Nanobody variants against the decarboxylase NovR

A proline in a surface loop of the decarboxylase NovR sat at the center of the site, with aromatic side chains of a nanobody gathered around it. All structures and binding effects described here were computed, not measured, and may be mistaken.

Target sequence: MATTFTDSKSELMRRAQERLSAETAESPLTTRQKVALTCRALFDAGHDSGLAGQITARAEDPGRYYTQRLGLGFDEITEDNLLLVDEDLNVLHGDGMANPANRFHSWIYRARPDVHCIVHTHAFHVAALSMLKVPLIVSHMDTTPLYDDCAFLADWPGVPVGNEEGEIITAALGSKKAMLLAHHGQVVAGASIEEACSLAVLIERAAKLQLAAMAAGTIVELPEQLAREAHDWTLTPARSRANFGYYARRALARHPDALSS

Starting nanobody, numbered sequentially rather than by an antibody scheme: EVQLLESGGGEVQPGGSLRLSCAASGFTFKKVSDSWYRQAPGKQREWVSHIWPKGKTNYAESVKGRFTISRDNAKNTLYLQMSSLRAEDTAVYYCARDGFLDPDALHVWGQGTLVTVKP

Predicted starting complex, target first:
């Protein structure tokens, strides 16, 4: 048996990624169940700003999205009380109305066919960091999934319920997977619910780390090459599925009412 | 050692039916869930159906209403009844016992059984 101690790093990484992709299974959950458990996991992870914020996820039919009903907190969402809406926010199934700010989600989905799930919250540390009018600084191994993938909207456009705000937010996001919005909160635009859940958990943690580091001194950024390597290593579909599986399992244990019996 | 063996695959006409079986051995499970996954040529393995420990069933939208998962705990066997089969259902089908709900459960895959739906 040949040793692996003489193998190059790039070869070891490639083999591990191939094995992880082959071995990591999609969670055995419906789209509604993934949305509900994401809401519960995010609530537990500090995304508990009352009724502020929204989640949307593409449903099976084009131009259709699941979202929470306005008036329910993330800790009250179940697979059964989600709304199905169209891109104009007409409610196609369910009782109540979507948050009017879902309009900027519609703008993003129109511009980004690769985006499958959007999370917007005013999580505590994200909100605090947003008041400093500075971008998210990725300077720790744990936060490298956000390296070169977190945009910054420096000028708050006001309450984001109009088409003009949707255009501004969409343009600022560009092709990135996340964004910090000054004086406001965060947006995660994931290629899957699993990715969006994982990045939303991470961005609140990243904001907390940045605030703590700023209070202690000047942040020294990661070398660009190493940060990019770490980003590519840590943000993959297989790792998003694994991370989501962990968060969803914990959320279900803490909030069994999220899923119907 | 835990082993899973799928059977029941084969060739079928569109609109036809097949019943897949997955026999498990070498393992006493507790809080495990059982799933069927499939992989078509050139595609990623995708989830098909899931049965929870207490018997709740979940289905991917593409198979809902056409496929039925069931489990016989006495025989330690998982089933997938497939009906109204379509060309896009052509794939190798895998059963799995995994630790989605319980990290102590073994993550185990079978070798797969081929289902071909003729065009």
């Amino acid at each position: 048996m040949a040793t692996t101690f003489t193998d190059s790093k790039s070869e070891l990484m490639r083999r591990a990624q191939e094995r992880l992709s082959a071995e990591t299974a999609e969670s055995p959950l419906t789209t509604r169940q993934k949305v509900a458990l994401t809401c519960r996991a995010l609530f537990d992870a500090g995304h508990d700003s009352g009724l502020a914020g929204q989640i949307t996820a593409r449903a099976e039919d084009p131009g259709r999205y699941y979202t929470q009903r306005l008036g329910l907190g993330f800790d009250e969402i179940t697979e059964d009380n989600l709304l199905l809406v169209d891109e104009d926010l007409n409610v196609l199934h369910g009782d109540g109305m979507a948050n009017p700010a879902n309009r900027f989600h519609s703008w993003i989905y129109r511009a980004r066919p690769d985006v499958h799930c959007i999370v917007h919250t005013h999580a505590f540390h994200v909100a605090a960091l947003s008041m400093l009018k500075v971008p998210l600084i990725v300077s720790h191994m744990d936060t490298t999934p956000l390296y070169d993938d977190c945009a910054f909207l420096a000028d708050w456009p006001g309450v984001p319920v109009g088409n003009e705000e949707g255009e501004i937010i969409t343009a600022a996001l560009g092709s990135k997977k996340a964004m910090l919005l000054a004086h406001h909160g965060q947006v995660v635009a994931g290629a899957s619910i699993e990715e969006a859940c994982s990045l939303a958990v991470l961005i609140e943690r990243a904001a907390k780390l940045q605030l703590a580091a700023m209070a202690a001194g000047t942040i020294v950024e990661l070398p660009e090459q190493l940060a990019r390597e770490a980003h590519d290593w840590t943000l993959t579909p297989a790792r998003s599925r694994a991370n989501f599986g962990y968060y969803a399992r914990r959320a279900l244990a803490r909030h069994p009412d999220a899923l119907s019996s | 050692e835990v082993q899973l063996l799928e059977s029941g695959g084969g060739e079928v006409q569109p609109g036809g039916s097949l019943r897949l079986s997955c026999a498990a051995s070498g393992f006493t499970f507790k809080k495990v869930s059982d799933s069927w996954y499939r992989q078509a040529p050139g595609k990623q393995r995708e989830w098909v159906s899931h049965i929870w420990p207490k018997g709740k069933t979940n289905y991917a939208e593409s198979v809902k209403g056409r496929f039925t998962i069931s489990r016989d705990n006495a025989k330690n066997t998982l089933y997938l009844q497939m009906s109204s089969l379509r060309a896009e259902d052509t794939a190798v089908y895998y059963c799995a016992r995994d630790g989605f709900l319980d990290p102590d459960a073994l993550h185990v895959w079978g070798q797969g059984t081929l289902v071909t739906v003729k065009p």

That proline, target P28, lay against binder W47, H50 and F100. Binder Y37 and W109 covered target A25, W52 reached target L29, L252 and L259, and binder K56 formed a salt bridge with target E79. Each mutant carried swaps in the binder and was compared with the reference, meaning the best design so far.

Y59V/L101V, applied to the starting nanobody, yielded a far looser predicted binder. Y59 in CDR2 had only grazed target T30, and L101 in CDR3 had grazed target R249 and L252. The mutant could not be placed reliably on the target. Such light contacts hardly explained the loss, and neither swap could be singled out.

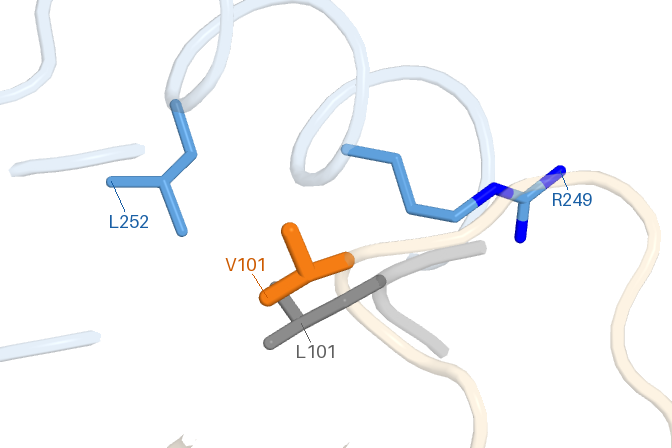
L101V near target R249 and L252, with the old side chain in gray, the new one in orange and target residues in blue. Only one of the repeated predictions is pictured each time, with dashes for its possible hydrogen bonds; some don't hold up in repeat predictions, and the text doesn't count them.

N58D was likely a large setback. In CDR2, N58 had hydrogen-bonded to target Q33 and the backbone of target P28, and no dependable binding mode emerged after the swap. An aspartate side chain cannot donate a hydrogen bond to a backbone carbonyl, which may have mattered in this background.

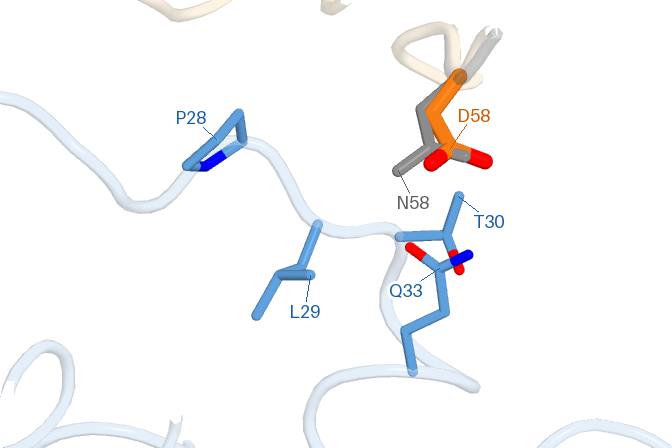
N58D, overlaid on the earlier pose, with target P28, L29, T30 and Q33.

Had G99A/P103N been adopted, the target would have been held far more weakly, according to the prediction. In CDR3, G99 had brushed target R249 and P103 had rested against it. The mutant's position became uncertain, perhaps because replacing both a glycine and a proline altered the loop's preferred shape.

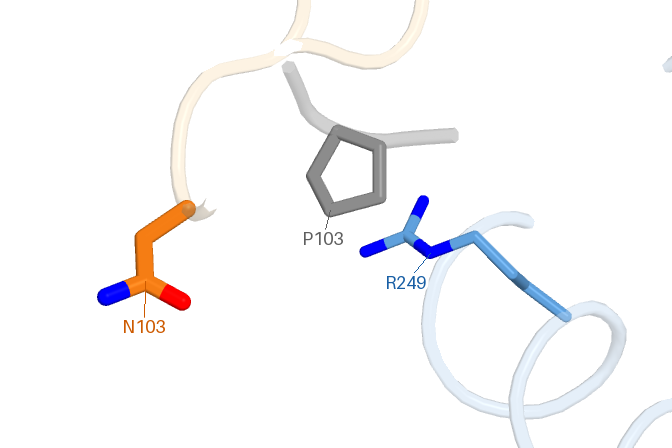
P103N, overlaid on the earlier pose, beside target R249.

Benchmarked against the reference, the D34M/D102S mutant ranked higher for predicted binding and became the new reference. Position 34 in CDR1 had no lasting target contact before or after, and S102 in CDR3 skimmed target R249 just as D102 had. Binder W52 lost its packing on target L29, and binder P103 on target R249. The contacts did not explain the gain, and the two swaps were not separated.

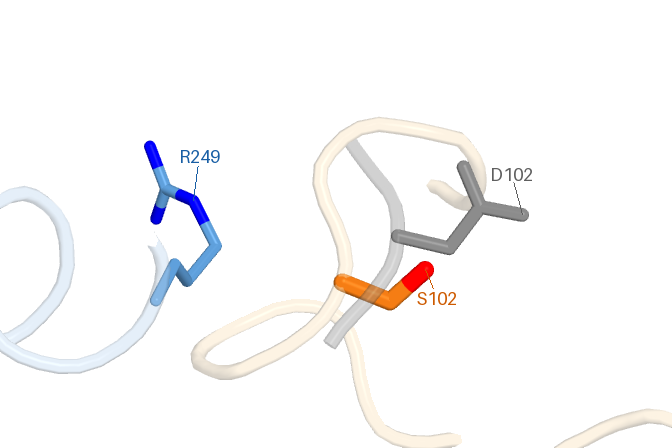
D102S beside target R249.

Versus this new reference, the N58D mutant was probably the stronger binder, and it was carried forward. D58 kept the hydrogen bond to target Q33 and traded the one to target P28 for packing on target T30, despite lying near the like charge of target E79. Binder W52 gained packing on target L252 and L259, and binder K56 on target S260, while binder W47 lost it on target E26. Since the same swap had fared badly before, D34M/D102S presumably changed how the interface accommodated it.

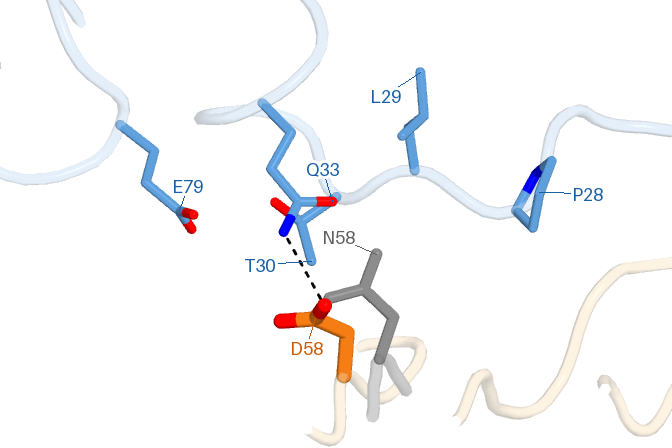
N58D among target P28, L29, T30, Q33 and E79.

With F100L, modelled binding worsened sharply. In the reference, this CDR3 phenylalanine spanned target S27 and P28 on one side and target F244 and G245 on the other. No trustworthy complex was found with leucine, which may have been too small to bridge those surfaces in this background.

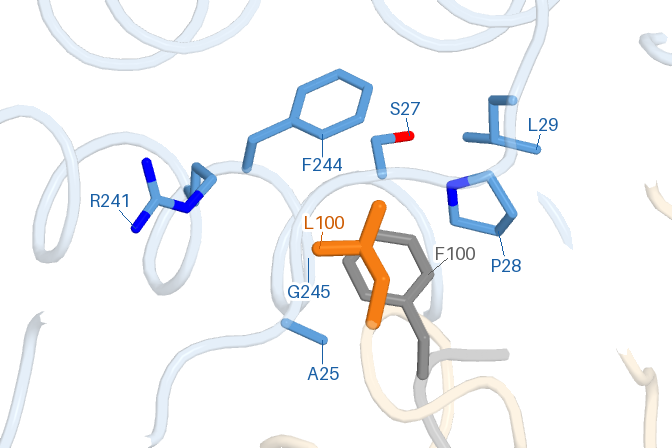
F100L with target residues including S27, P28, F244 and G245.

K56A/D58F, applied to the reference, gave a much looser computed binder with no settled orientation. These CDR2 swaps removed the lysine that paired with target E79 and lay against target S260 and S261, along with the aspartate that hydrogen-bonded to target Q33. Either polar loss, or the bulk of phenylalanine, could have been responsible.

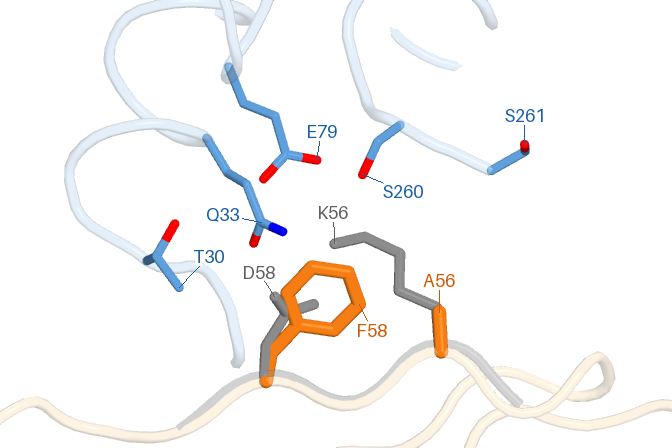
K56A/D58F, overlaid on the earlier pose, with target T30, Q33, E79, S260 and S261.

F100L/L101I was likely a major setback. F100 had bridged target P28 and F244, and L101 by now leaned on target L29, but the mutant could not be positioned with confidence. F100L alone had already done poorly, so this showed only that isoleucine next door did not rescue it.

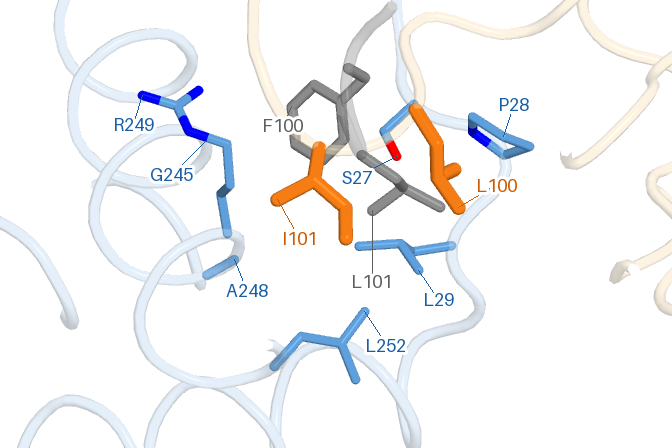
F100L/L101I with target S27, P28, L29, G245, A248, R249 and L252.

Had V32Y been adopted, the target would have been held about equally tightly in the model, so the reference stayed. Neither valine nor tyrosine at this CDR1 position touched the target consistently. Binder H107 picked up packing on target A25, with no evident benefit.

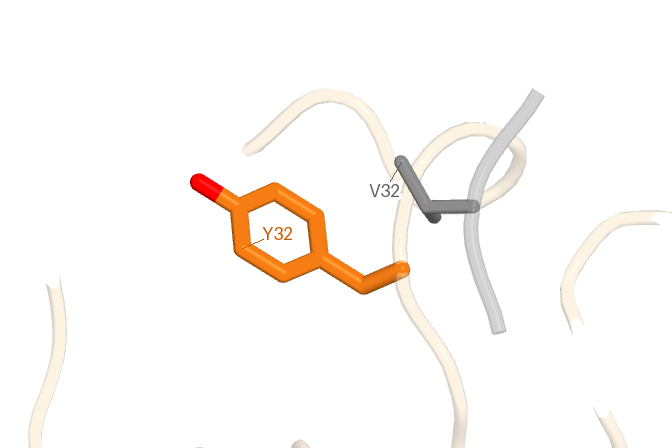
V32Y, with no target residue close enough to be drawn.

Set against the reference, the L101D/S102N mutant ranked far lower for predicted binding. L101 had lain against target L29, while S102 only just reached target R249, and the mutant had no reliable placement. Putting a charge beside a hydrophobic partner was a plausible cause, though the pair alone could not establish that.

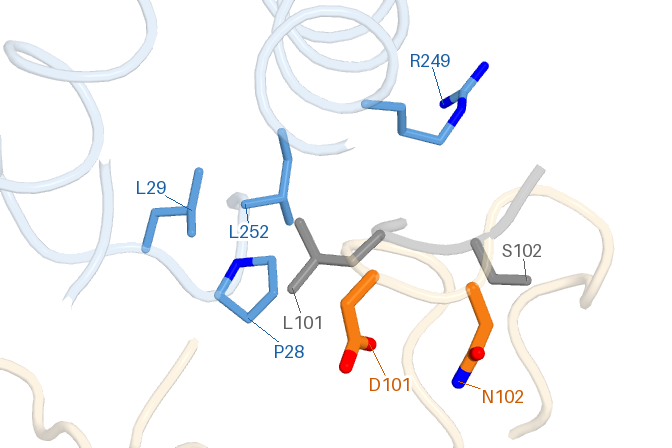
L101D/S102N, overlaid on the earlier pose, with target P28, L29, R249 and L252.

Versus the reference, the single mutant L101D was predicted to be much the weaker binder. This swap was enough to leave the complex undefined. Aspartate is shorter than leucine and costly to strip of water, so it probably could not replace the packing on target L29, even with the positive target R249 nearby.

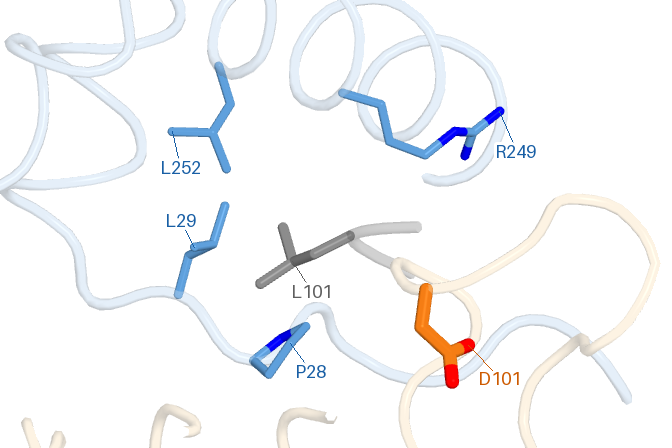
L101D, overlaid on the earlier pose, with target P28, L29, R249 and L252.

With S102N alone, computed binding worsened greatly. The complex remained defined, but N102 lost the faint contact with target R249. Binder W47 regained packing and a backbone hydrogen bond with target E26, and binder H50 exchanged packing on target P28 for a hydrogen bond to its backbone. Binder K56 came off target S261, and binder F100 off target F244. The larger side chain may have shifted CDR3, although these mixed changes did not clearly account for so large a drop.

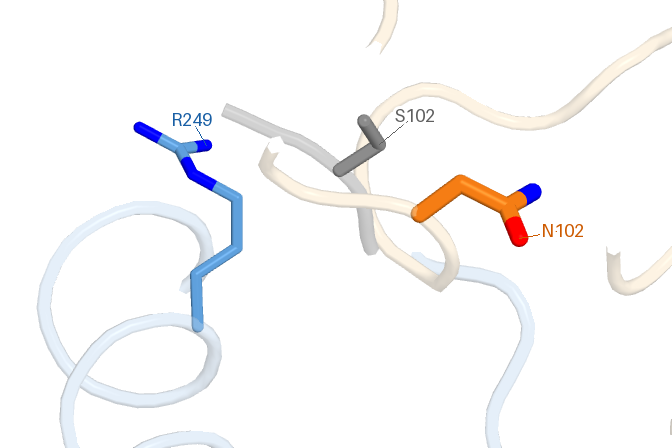
S102N beside target R249.

L101W/S102L, applied to the reference, yielded a far looser binder in the prediction, with no convincing fit. Both swaps added bulk where CDR3 met target L29 and R249. Crowding was a reasonable inference, and hydrophobic character alone apparently did not suffice.

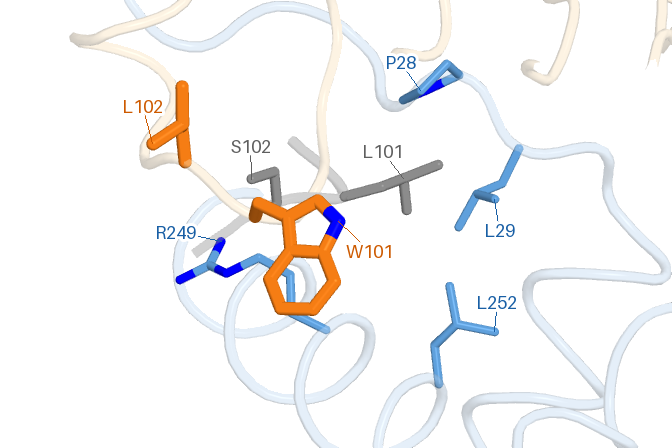
L101W/S102L, overlaid on the earlier pose, with target P28, L29, R249 and L252.

H50W/D58L was likely a severe setback. In CDR2, H50 had sat against target P28, while D58 touched target T30 and hydrogen-bonded to target Q33. The mutant's binding mode was unresolved. Tryptophan may have crowded the proline, and leucine could not supply the hydrogen bond, but their shares were unknown.

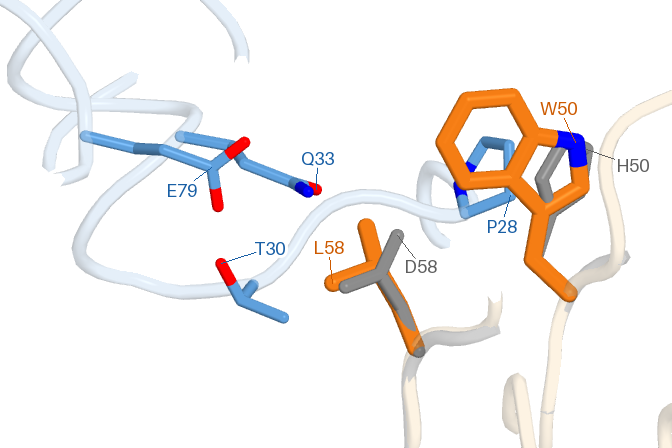
H50W/D58L, overlaid on the earlier pose, with target P28, T30, Q33 and E79.

With V32Y/F100L adopted, the target was expected to be held more tightly, and this mutant became the reference. L100 settled against target A25 and P28, giving up the phenylalanine's contacts with target S27, F244 and G245. Binder W47 recovered its packing and backbone hydrogen bond with target E26, binder P103 returned to target R249, and a close approach of like charges between binder E61 and target E60 eased. Y32 still made no persistent target contact. Because V32Y alone had been neutral and F100L alone very harmful, the gain belonged to the pair, possibly through tyrosine supporting a CDR3 shape that suited leucine.

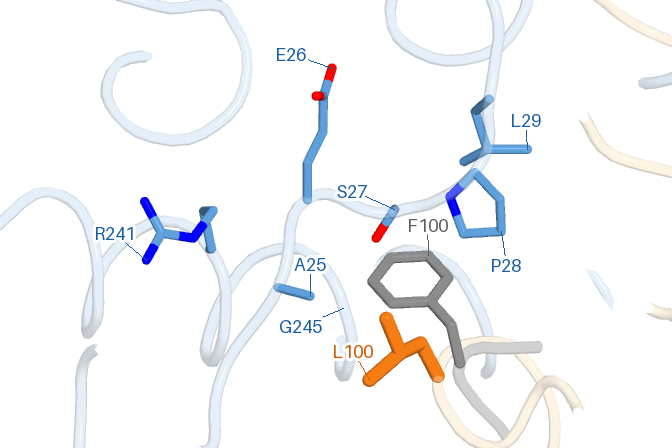
F100L with target A25, E26, S27, P28, L29, R241 and G245.

Benchmarked against that reference, the L100S/L101E mutant ranked far lower for modelled binding. L100 had covered target A25 and P28, and L101 had nestled among target P28, L29 and L252. No credible complex remained, probably because a small polar residue and a charged one matched this nonpolar patch poorly.

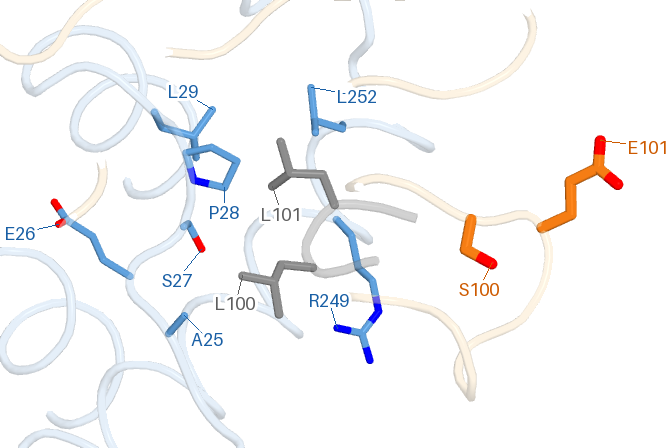
L100S/L101E, overlaid on the earlier pose, with target residues including A25, P28, L29 and L252.

Versus the same reference, the L101D mutant was predicted to be by far the weaker binder. It replaced the leucine lying against target P28, L29 and L252, and again the nanobody could not be placed securely. The same result in two backgrounds suggested that this patch disfavored a carboxylate.

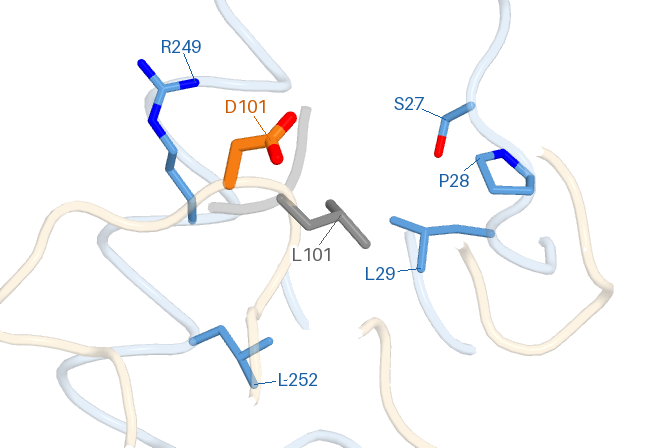
L101D with target S27, P28, L29, R249 and L252.

The best design overall carried V32Y/D34M/N58D/F100L/D102S. It ranked far above the start for predicted binding, and its interface was modelled with confidence.

Final sequence: EVQLLESGGGEVQPGGSLRLSCAASGFTFKKYSMSWYRQAPGKQREWVSHIWPKGKTDYAESVKGRFTISRDNAKNTLYLQMSSLRAEDTAVYYCARDGLLSPDALHVWGQGTLVTVKP

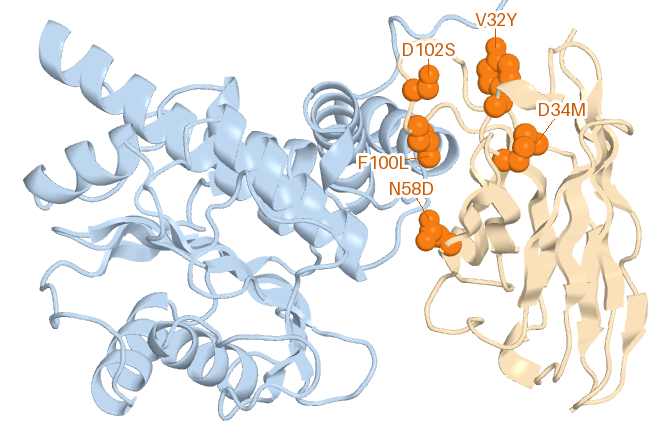
The whole final complex, with the target in pale blue, the binder in pale orange and the side chains that differ from the start as orange spheres.

The predictions favored a binder that enclosed the target loop from A25 to T30. Framework aromatics Y37, W47 and W109 did much of this, with W52 of CDR2 on target L29 and L259, although none of these was varied. Elsewhere in CDR2, the favored set was H50 against target P28, a positive K56 opposite target E79, and a small polar residue at 58 hydrogen-bonding to target Q33. Both double mutants that put a hydrophobic residue at 58 fared badly.

In CDR3, the predictions favored a hydrophobic residue at 100 on target P28, leucine at 101 against target L29 and L252, and a small serine at 102, with G99 and P103 retained. Aspartate at binder position 58 helped only after D34M/D102S, and leucine at 100 only alongside Y32, so those choices were favored as combinations. The clearest things to avoid in the binder were aspartate at 101 and asparagine at 102, while the double mutants also cautioned against making 100 and 101 polar together or enlarging both 101 and 102.